Client: My target is the flagellar protein FliT from Comamonadaceae: MSQILIDYYKAIEDSSHKMLEAAKVEDWDGVVRYEGACAVLIEQLRHKARAEKLSPEHRSEKTRIMQRILRNDAQIRCLAEPWLEQFDSQFAGQPQLLH

The starting antibody Fv is: VH: EVQLVQSGAEVKKPGESLKISCKGSGYLLFLYVIAWVRQMPGKGLEWMGMILFYNVYIRYSPSFQGQVTISADKSITTAYLQWSSLKASDTAMYYCARIFLLKGNTLGYWGQGTLVTVSS VL: DIVMTQTPLSSPVTLGQPASISCRSSQSLVRSNGYTLLSWLQQRPGQPPRLLIYKVSDRFSGVPDRFSGSGAGTDFTLKISRVEAEDVGVYYCMQSQQTRYTFGGGTKVEIK

Co-folded model of the target and the binder:
């Protein structure tokens, strides 16, 4: 059965939610696995979207889905922040390359 | 699903330039800290340096500072290791590995390796 | 740099018997957050390294429970409770306490 465009957005949101839940329990291996699943679905969506457009009734649903995905990405970033700060502090002094 | 895919084996002569690649499959750039590790024939592992994709921060091992260049193309989630002029002593297997941020910044995911052979 | 010293260099073992590998660091691997940043890697013949153990004793996903890590401060041990044919390879300890990671010299495990 062919999958319509909105179903790709829903599948991406499902993987995004699993990614956030993994991050909340510090399962960063799980985060990487679900990121990979998201990346596959995003590429499939990009390909499908070249051939067809979302119906008007699905456009608002897509917008709400995308907003939730972006919020999940932001939360995952915040949960990773202590480790990112660790690396930033290691570059104090003379950075090797910033440009 | 979680993969680092490295470019293929290289056979080169001394003095030639070379750029090898390590491509990740993800898109959350703050999760991409890529280390390069050298293994000379019959020898152990040597950490060469790393790059944090988010800020393009690069740190070299002192032994490799000035010997190689580490870089990235964030648009395709790819790290590079590059020589301007190869020497026979650069003959080795080169691995990329992703630093696993959770609980220890360890080398949790490894590429398949790129064999570089430099001989006349 | 933190120097990592492994012993033995070679560990021939009989199938089904235990193996024990030691690693010593030149300074403490404990960070201010209480984590001890010592890992063990396995490299089977002709393969890339893979992570076995991190934070001294935590097994990475997919690693059999016959592998265990222990230690504190500067002295660490990897144990294989019953060596199988697939365990042949070189084992490395590694520290990530400093951003310039360093590896032990490796311990070759082989079947005698």
């Amino acid at each position: 059965m062919s999958q319509i465009l909105i179903d790709y957005y829903k599948a991406i949101e499902d993987s995004s939610h699993k990614m956030l839940e993994a991050a909340k329990v510090e399962d960063w291996d799980g985060v990487v696995r679900y990121e990979g699943a998201c990346a596959v679905l995003i590429e499939q969506l990009r390909h499908k979207a070249r051939a067809e457009k979302l119906s008007p009734e699905h456009r608002s649903e897509k917008t709400r889905i995308m907003q939730r995905i972006l919020r999940n990405d932001a939360q995952i970033r915040c949960l990773a922040e202590p480790w990112l700060e660790q690396f930033d502090s290691q570059f104090a002094g003379q950075p090797q390359l910033l440009h | 699903e979680v993969q680092l895919v490295q470019s293929g084996a290289e056979v080169k002569k001394p003095g030639e330039s070379l750029k090898i690649s390590c491509k990740g499959s993800g898109y959350l750039l703050f999760l991409y800290v890529i280390a390069w590790v050298r293994q000379m024939p019959g020898k152990g592992l040597e950490w060469m340096g790393m790059i944090l994709f988010y800020n393009v921060y690069i740190r070299y091992s002192p032994s490799f500072q000035g010997q190689v260049t580490i870089s990235a193309d964030k648009s395709i989630t790819t790290a590079y290791l590059q020589w301007s002029s190869l020497k026979a002593s650069d003959t080795a297997m080169y691995y990329c590995a992703r630093i696993f941020l959770l609980k220890g910044n360890t080398l949790g995911y490894w590429g398949q390796g790129t064999l570089v052979t430099v001989s006349s | 740099d933190i120097v990592m010293t492994q012993t033995p260099l070679s560990s021939p073992v009989t199938l089904g018997q235990p193996a024990s590998i030691s690693c010593r660091s030149s300074q403490s691997l404990v960070r201010s957050n209480g984590y001890t940043l010592l890992s063990w890697l396995q490299q089977r013949p002709g393969q890339p390294p893979r992570l076995l153990i991190y934070k001294v004793s935590d097994r990475f996903s997919g690693v059999p429970d016959r592998f265990s890590g222990s230690g504190a401060g500067t002295d660490f041990t990897l144990k294989i409770s019953r060596v199988e044919a697939e365990d042949v390879g070189v084992y490395y300890c590694m520290q990530s306490q400093q951003t310039r990671y360093t590896f032990g010299g490796g311990t070759k495990v082989e079947i005698k």

What is the site like?

Consultant: It is mostly helical, mixing hydrophobic residues such as Trp28, Trp83 and Phe87 with acidic Asp29, Glu35 and Asp88. Structures and outcomes here are all computed, with no laboratory measurement behind them. Numbering is sequential along each chain, and residues without a heavy-chain or light-chain label belong to FliT.

Client: What does heavy-chain R59G + L101I do?

Consultant: The starting Fv has no reliable placement, so the old contacts are unknown. The pair is expected to help, and this candidate becomes the parent. Heavy-chain Ile101 in CDR-H3 rests against Trp83, Leu84 and Phe87, while the glycine makes no lasting contact. Isoleucine's shape may suit that hydrophobic patch, though neither substitution is isolated.

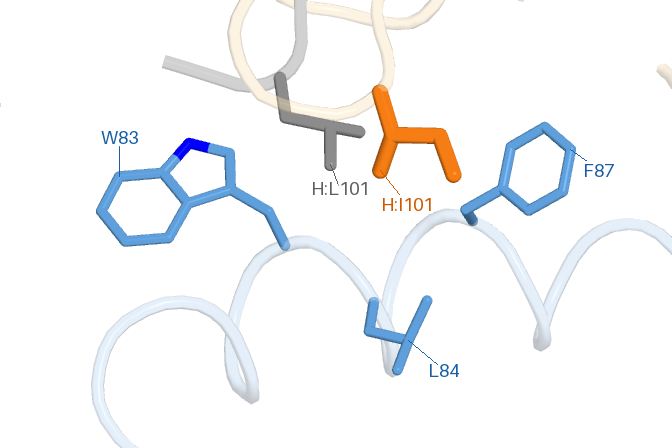
Heavy-chain L101I is shown with Trp83, Leu84 and Phe87, the old side chain gray, the new one orange and target residues blue. The close-ups each come from a single predicted structure, whose polar contacts are dashed; some don't hold up in repeat predictions, and the text doesn't count them.

Client: In that parent, heavy-chain Lys103 forms a salt bridge with Asp29, and light-chain Asn33 touches Gln86. What about heavy-chain K103Q + light-chain N33H?

Consultant: It is predicted to be harmless but no better, so the parent stays. Glutamine meets Trp28, and histidine meets Pro82 and Trp83. The salt bridge may be dispensable, or these contacts may offset its loss.

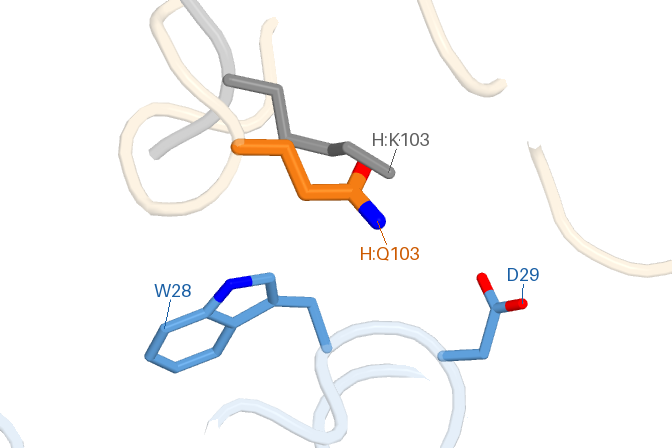
Heavy-chain K103Q appears beside Trp28 and Asp29.

Client: And heavy-chain G26N + L28M, in CDR-H1? The glycine grazes Glu35 and Ala39; the leucine contacts Met19 and Asp73, with a backbone hydrogen bond to Glu35.

Consultant: That is predicted to destabilize the complex greatly. No dependable pose remains to explain why, but the loop may need glycine's backbone freedom or leucine's shape.

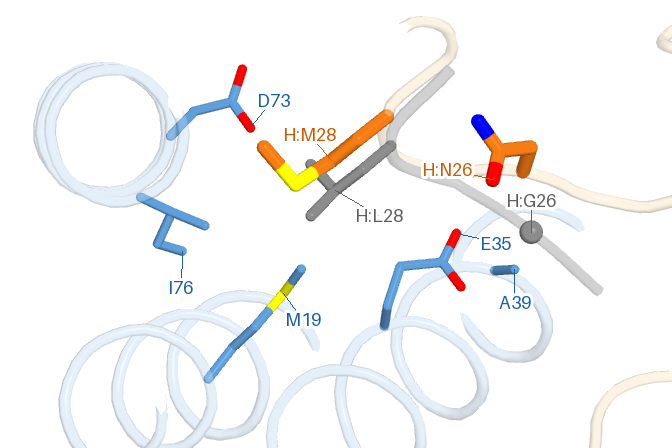
Heavy-chain G26N + L28M is drawn with Met19, Glu35, Ala39 and Asp73.

Client: Nearby, heavy-chain Tyr27 lies against Met19, Glu35, Cys38 and Ile42 and hydrogen-bonds to Asp73, while heavy-chain Phe30 covers Ile76, Arg77 and Leu84. How does Y27H + F30E fare?

Consultant: It is far inferior by the score, and the Fv cannot be placed with confidence. A smaller polar ring and a carboxylate probably cover this largely nonpolar surface poorly.

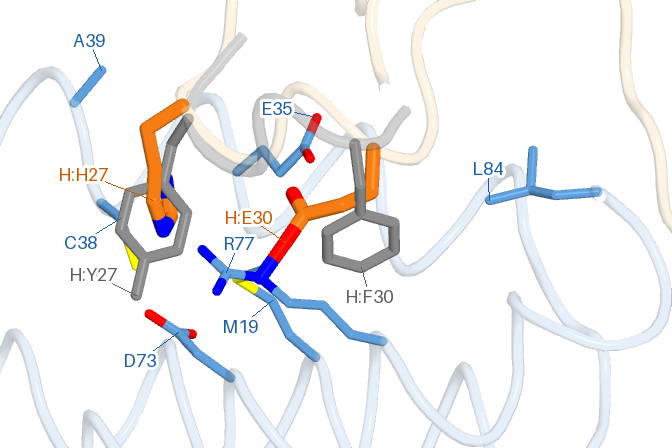
Heavy-chain Y27H + F30E is shown with Met19, Glu35, Asp73, Arg77 and Leu84.

Client: What of heavy-chain Y57R + K103L? The CDR-H2 tyrosine touches Phe91 and Gln96, and the lysine pairs with Asp29.

Consultant: Together they are predicted to stabilize the complex greatly, and both carry forward. Arginine keeps Phe91 and forms a salt bridge with Asp88; leucine lies across Trp28, Asp29 and Val32. Charge pairing at one end and hydrophobic burial at the other could both contribute, despite a few contacts lost elsewhere.

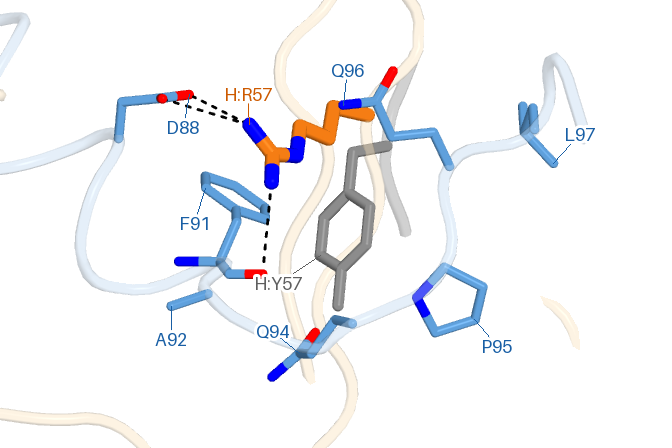
Heavy-chain Y57R appears with Asp88, Phe91 and Gln96.

Client: Heavy-chain Leu102 now sits among Trp28, Val31, Ala80 and Trp83, and light-chain Phe60 brushes Asp29. What happens with heavy-chain L102F + light-chain F60Y?

Consultant: This candidate is expected to hurt. Both positions keep their partners, but heavy-chain Ile101 loses Leu84, so the bulkier phenylalanine may nudge its neighbor.

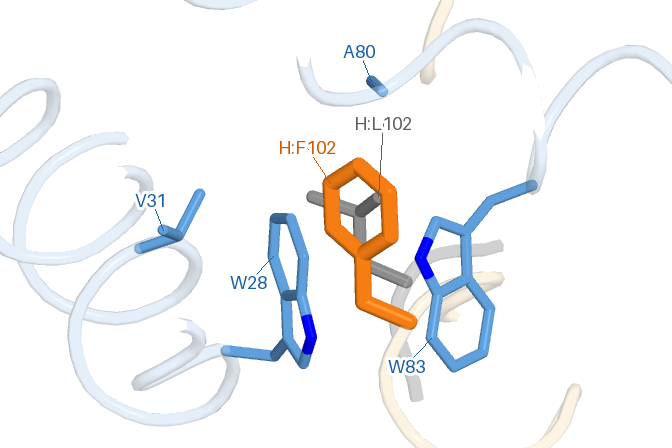
Heavy-chain L102F is drawn among Trp28, Val31, Ala80 and Trp83.

Client: Consider heavy-chain G59R + F100L + light-chain R31T. The glycine skims Phe91 and Gln94, the phenylalanine touches Val32, and the light-chain arginine hydrogen-bonds to Ser89.

Consultant: Superior by the score, this becomes the parent. Restored heavy-chain Arg59 lies against Phe91 and hydrogen-bonds to Gln94 and the backbone of Gln90 and Ala92. Leucine keeps Val32, and threonine meets Gln86. Arginine's reach plausibly helps, which would suggest isoleucine drove the first candidate's gain, but these substitutions cannot be credited separately.

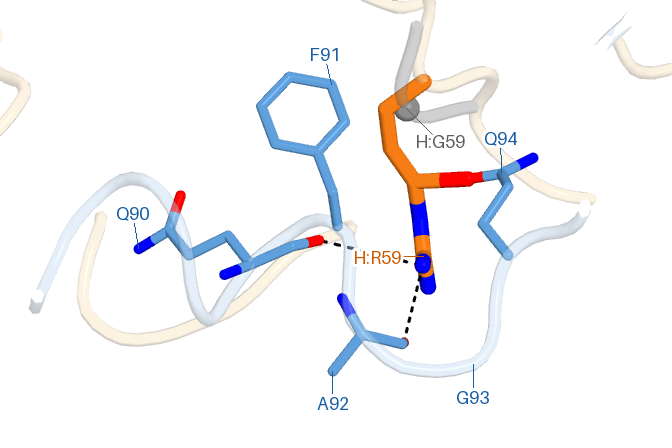
Heavy-chain G59R is shown beside Gln90, Phe91, Ala92 and Gln94.

Client: How about heavy-chain I101H + light-chain T99L? The isoleucine contacts Trp83, Leu84 and Phe87; the CDR-L3 threonine hydrogen-bonds to Gln90's backbone.

Consultant: The pair is predicted to be very harmful. Histidine loses Trp83, leucine trades Gln90 for Phe91, and neighboring CDR-H3 contacts loosen. Polarity in the hydrophobic patch and the missing hydroxyl are both plausible causes.

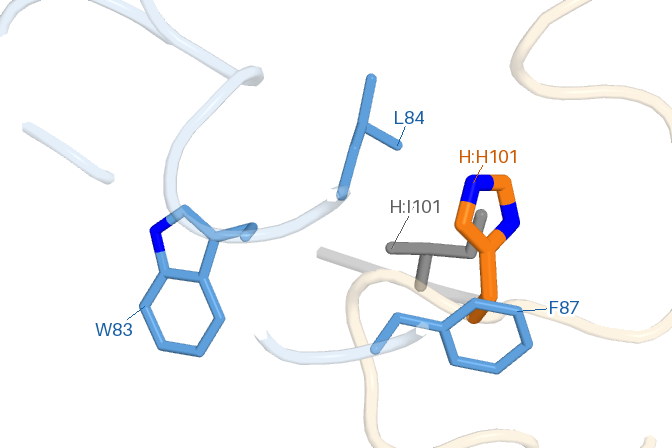
Heavy-chain I101H appears with Trp83, Leu84 and Phe87.

Client: Heavy-chain I101V + L102E changes that same isoleucine and the leucine touching Trp28, Val31 and Trp83. What follows?

Consultant: It is expected to hurt badly. The pose shifts, with valine keeping only Phe87 and glutamate only Trp28. Valine probably underfills its space, and burying a charge is costly.

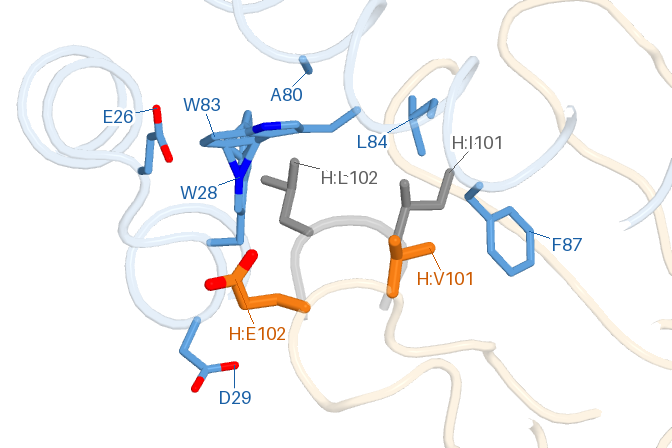
Heavy-chain I101V + L102E is drawn with Trp28, Trp83, Leu84 and Phe87.

Client: And heavy-chain F30S + light-chain N33G? The phenylalanine rests on Arg77 and Leu84, while the asparagine grazes Pro82, Trp83 and Gln86.

Consultant: By the score, it is inferior. Serine hydrogen-bonds to Arg77 but leaves Leu84, and glycine has no persistent partner. The new bond seemingly cannot replace the ring's packing.

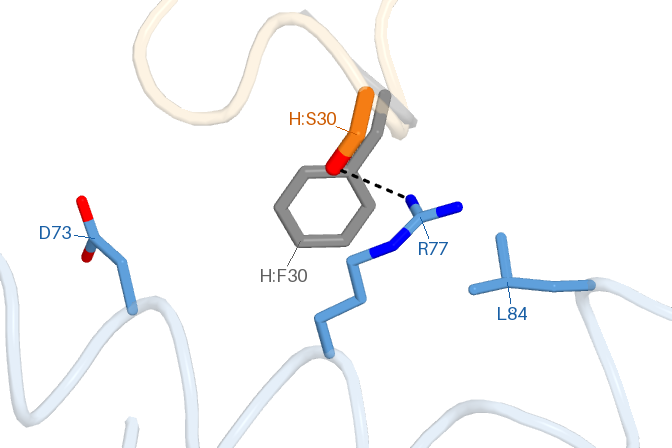
Heavy-chain F30S is shown near Asp73, Arg77 and Leu84.

Client: Suppose it is heavy-chain F30S + L52R, where the CDR-H2 leucine only brushes Phe87 and Phe91?

Consultant: That is predicted to destabilize the complex. Arginine gains Phe87 packing and an Asp88 salt bridge, but serine hardly reaches Arg77 or Leu84. Losing the ring may outweigh the added charge pair.

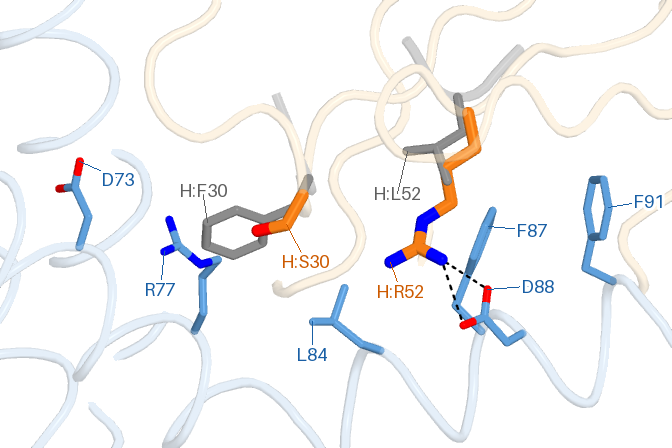
Heavy-chain F30S + L52R appears with Arg77, Leu84, Phe87 and Asp88.

Client: Heavy-chain Leu102 and light-chain Tyr35 both touch Trp83. What does heavy-chain L102W + light-chain Y35M do?

Consultant: It is predicted to be harmful. Tryptophan contacts Trp28, Val32 and Trp83 and hydrogen-bonds to Asp29, but methionine disengages and the pose shifts. As with phenylalanine there, a large ring may fit less well than leucine.

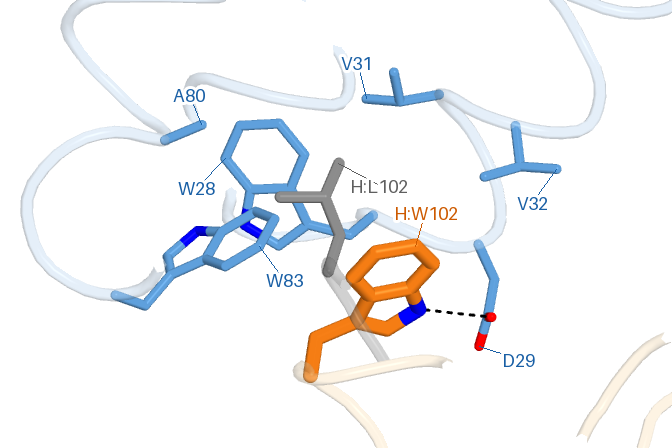
Heavy-chain L102W is drawn with Trp28, Asp29, Val32 and Trp83.

Client: What about light-chain L37F + S96F? The leucine touches Trp83, and the serine has a backbone hydrogen bond to Gln90.

Consultant: This pair is expected to hurt. Light-chain Phe37 meets Gln86 instead, light-chain Phe96 meets Phe87 and Gln90 without that bond, and light-chain Lys55 loses Trp83. The added bulk probably disturbs the fit along this helix.

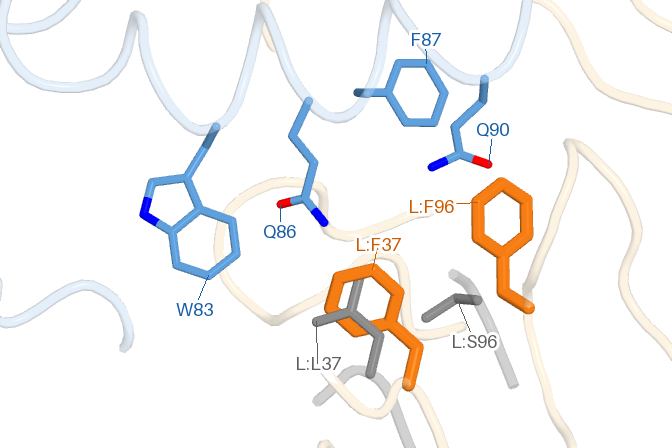
Light-chain L37F + S96F is shown with Trp83, Gln86, Phe87 and Gln90.

Client: Heavy-chain Ile58 skims Phe91, and heavy-chain Tyr109 leans on Val32. How does I58V + Y109M compare?

Consultant: It comes out inferior by the score. Neither replacement holds a contact, and light-chain Tyr101 loses its hydrogen bond to Gln90. These peripheral residues may help position the loops.

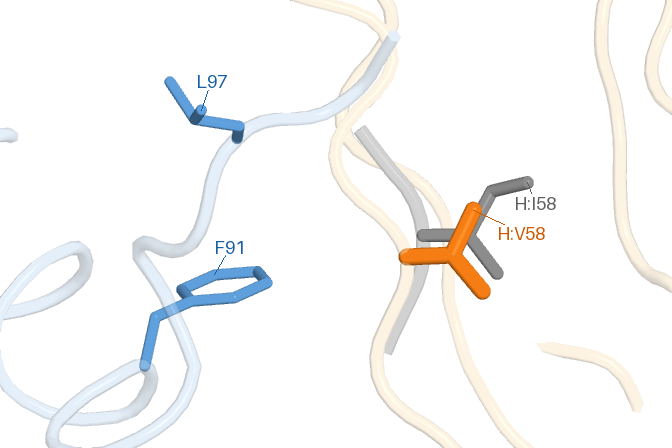
Heavy-chain I58V appears near Phe91 and Leu97.

Client: And heavy-chain F30S + light-chain Y101W, replacing the ring on Arg77 and Leu84 and the tyrosine bonded to Gln90?

Consultant: The combination is predicted to be harmful. Tryptophan keeps a Gln90 hydrogen bond and adds Phe87; serine bonds to Arg77, while heavy-chain Tyr27 loses its backbone bond to Glu35. The serine is a recurring suspect, though it never appears alone.

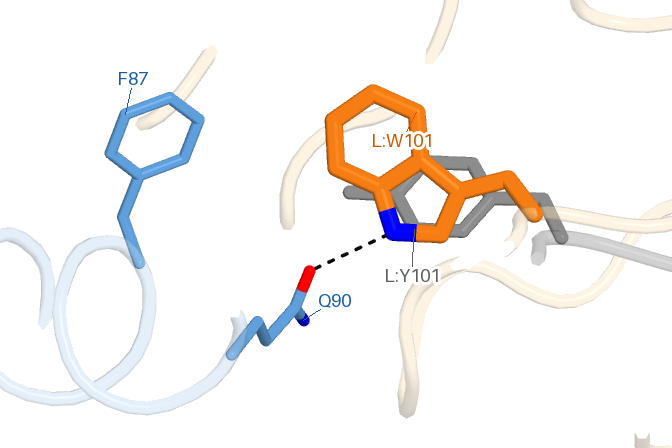
Light-chain Y101W is drawn beside Phe87 and Gln90.

Client: Heavy-chain F30S + L103K + light-chain Y101L changes those two positions and the leucine on Trp28, Asp29 and Val32. What is the outcome?

Consultant: It is predicted to destabilize the complex severely, leaving no trustworthy pose. Giving up packing in several loops at once is a likely reason.

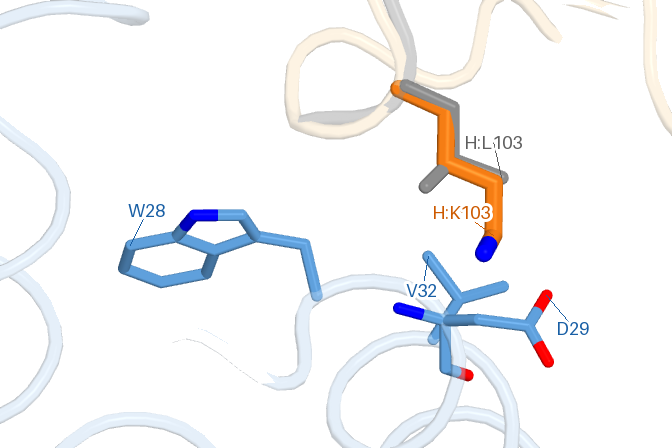
Heavy-chain L103K, laid onto the parent's pose, is shown with Trp28, Asp29 and Val32.

Client: What about heavy-chain R98K + light-chain F60V + Y101L? The arginine pairs with Glu35, the phenylalanine grazes Asp29, and the tyrosine bonds to Gln90.

Consultant: That candidate is expected to hurt. Lysine preserves the salt bridge, but neither light-chain replacement engages FliT. The lost Gln90 interaction may matter most.

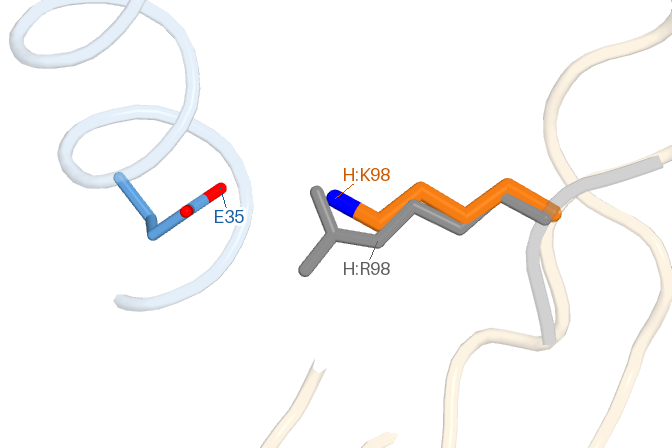
Heavy-chain R98K appears beside Glu35.

Client: And heavy-chain Y27F + L28G? Both old residues touch Met19, Glu35 and Asp73, and the tyrosine hydrogen-bonds to Asp73.

Consultant: The score rates it far inferior. Phenylalanine keeps Glu35, Cys38, Ala39 and Ile42 but loses Met19 and Asp73; glycine makes no stable contact, and both backbone bonds to Glu35 vanish. The hydroxyl, the leucine or both probably anchor CDR-H1.

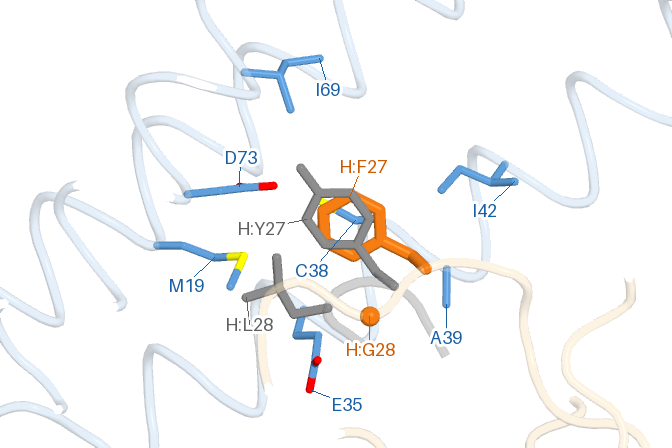
Heavy-chain Y27F + L28G is drawn with Met19, Glu35, Cys38, Ile42 and Asp73.

Client: Which candidate ranks best overall?

Consultant: The one carrying heavy-chain Y57R + F100L + L101I + K103L + light-chain R31T: VH: EVQLVQSGAEVKKPGESLKISCKGSGYLLFLYVIAWVRQMPGKGLEWMGMILFYNVRIRYSPSFQGQVTISADKSITTAYLQWSSLKASDTAMYYCARILILLGNTLGYWGQGTLVTVSS VL: DIVMTQTPLSSPVTLGQPASISCRSSQSLVTSNGYTLLSWLQQRPGQPPRLLIYKVSDRFSGVPDRFSGSGAGTDFTLKISRVEAEDVGVYYCMQSQQTRYTFGGGTKVEIK

It is far superior to the start by the score, and its predicted interface is confident.

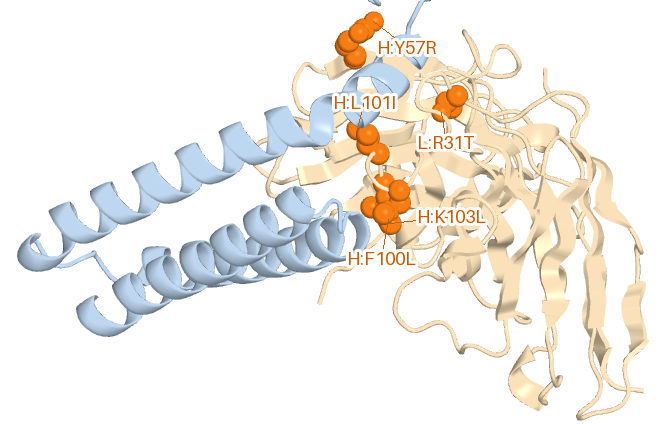
The whole complex shows FliT in pale blue and the Fv in pale orange, with side chains that differ from the start as orange spheres.

Client: So what does FliT want from a binder?

Consultant: The predictions favor an aliphatic CDR-H3, with heavy-chain Ile101, Leu102 and Leu103 covering the surface around Trp28, Trp83 and Phe87. In CDR-H1, they favor heavy-chain Tyr27 bonded to Asp73, heavy-chain Leu28 on Met19 and heavy-chain Phe30 over Arg77 and Leu84. Polar partners surround that core: heavy-chain Arg57 for Asp88, heavy-chain Arg98 for Glu35, heavy-chain Arg59 for the backbone near Ala92, and light-chain Tyr101 for Gln90.

They disfavor polar or oversized residues at heavy-chain 101 and 102, smaller CDR-H1 anchors, and extra bulk at light-chain 37 and 96. Because every candidate combines substitutions, each single-position preference remains an inference.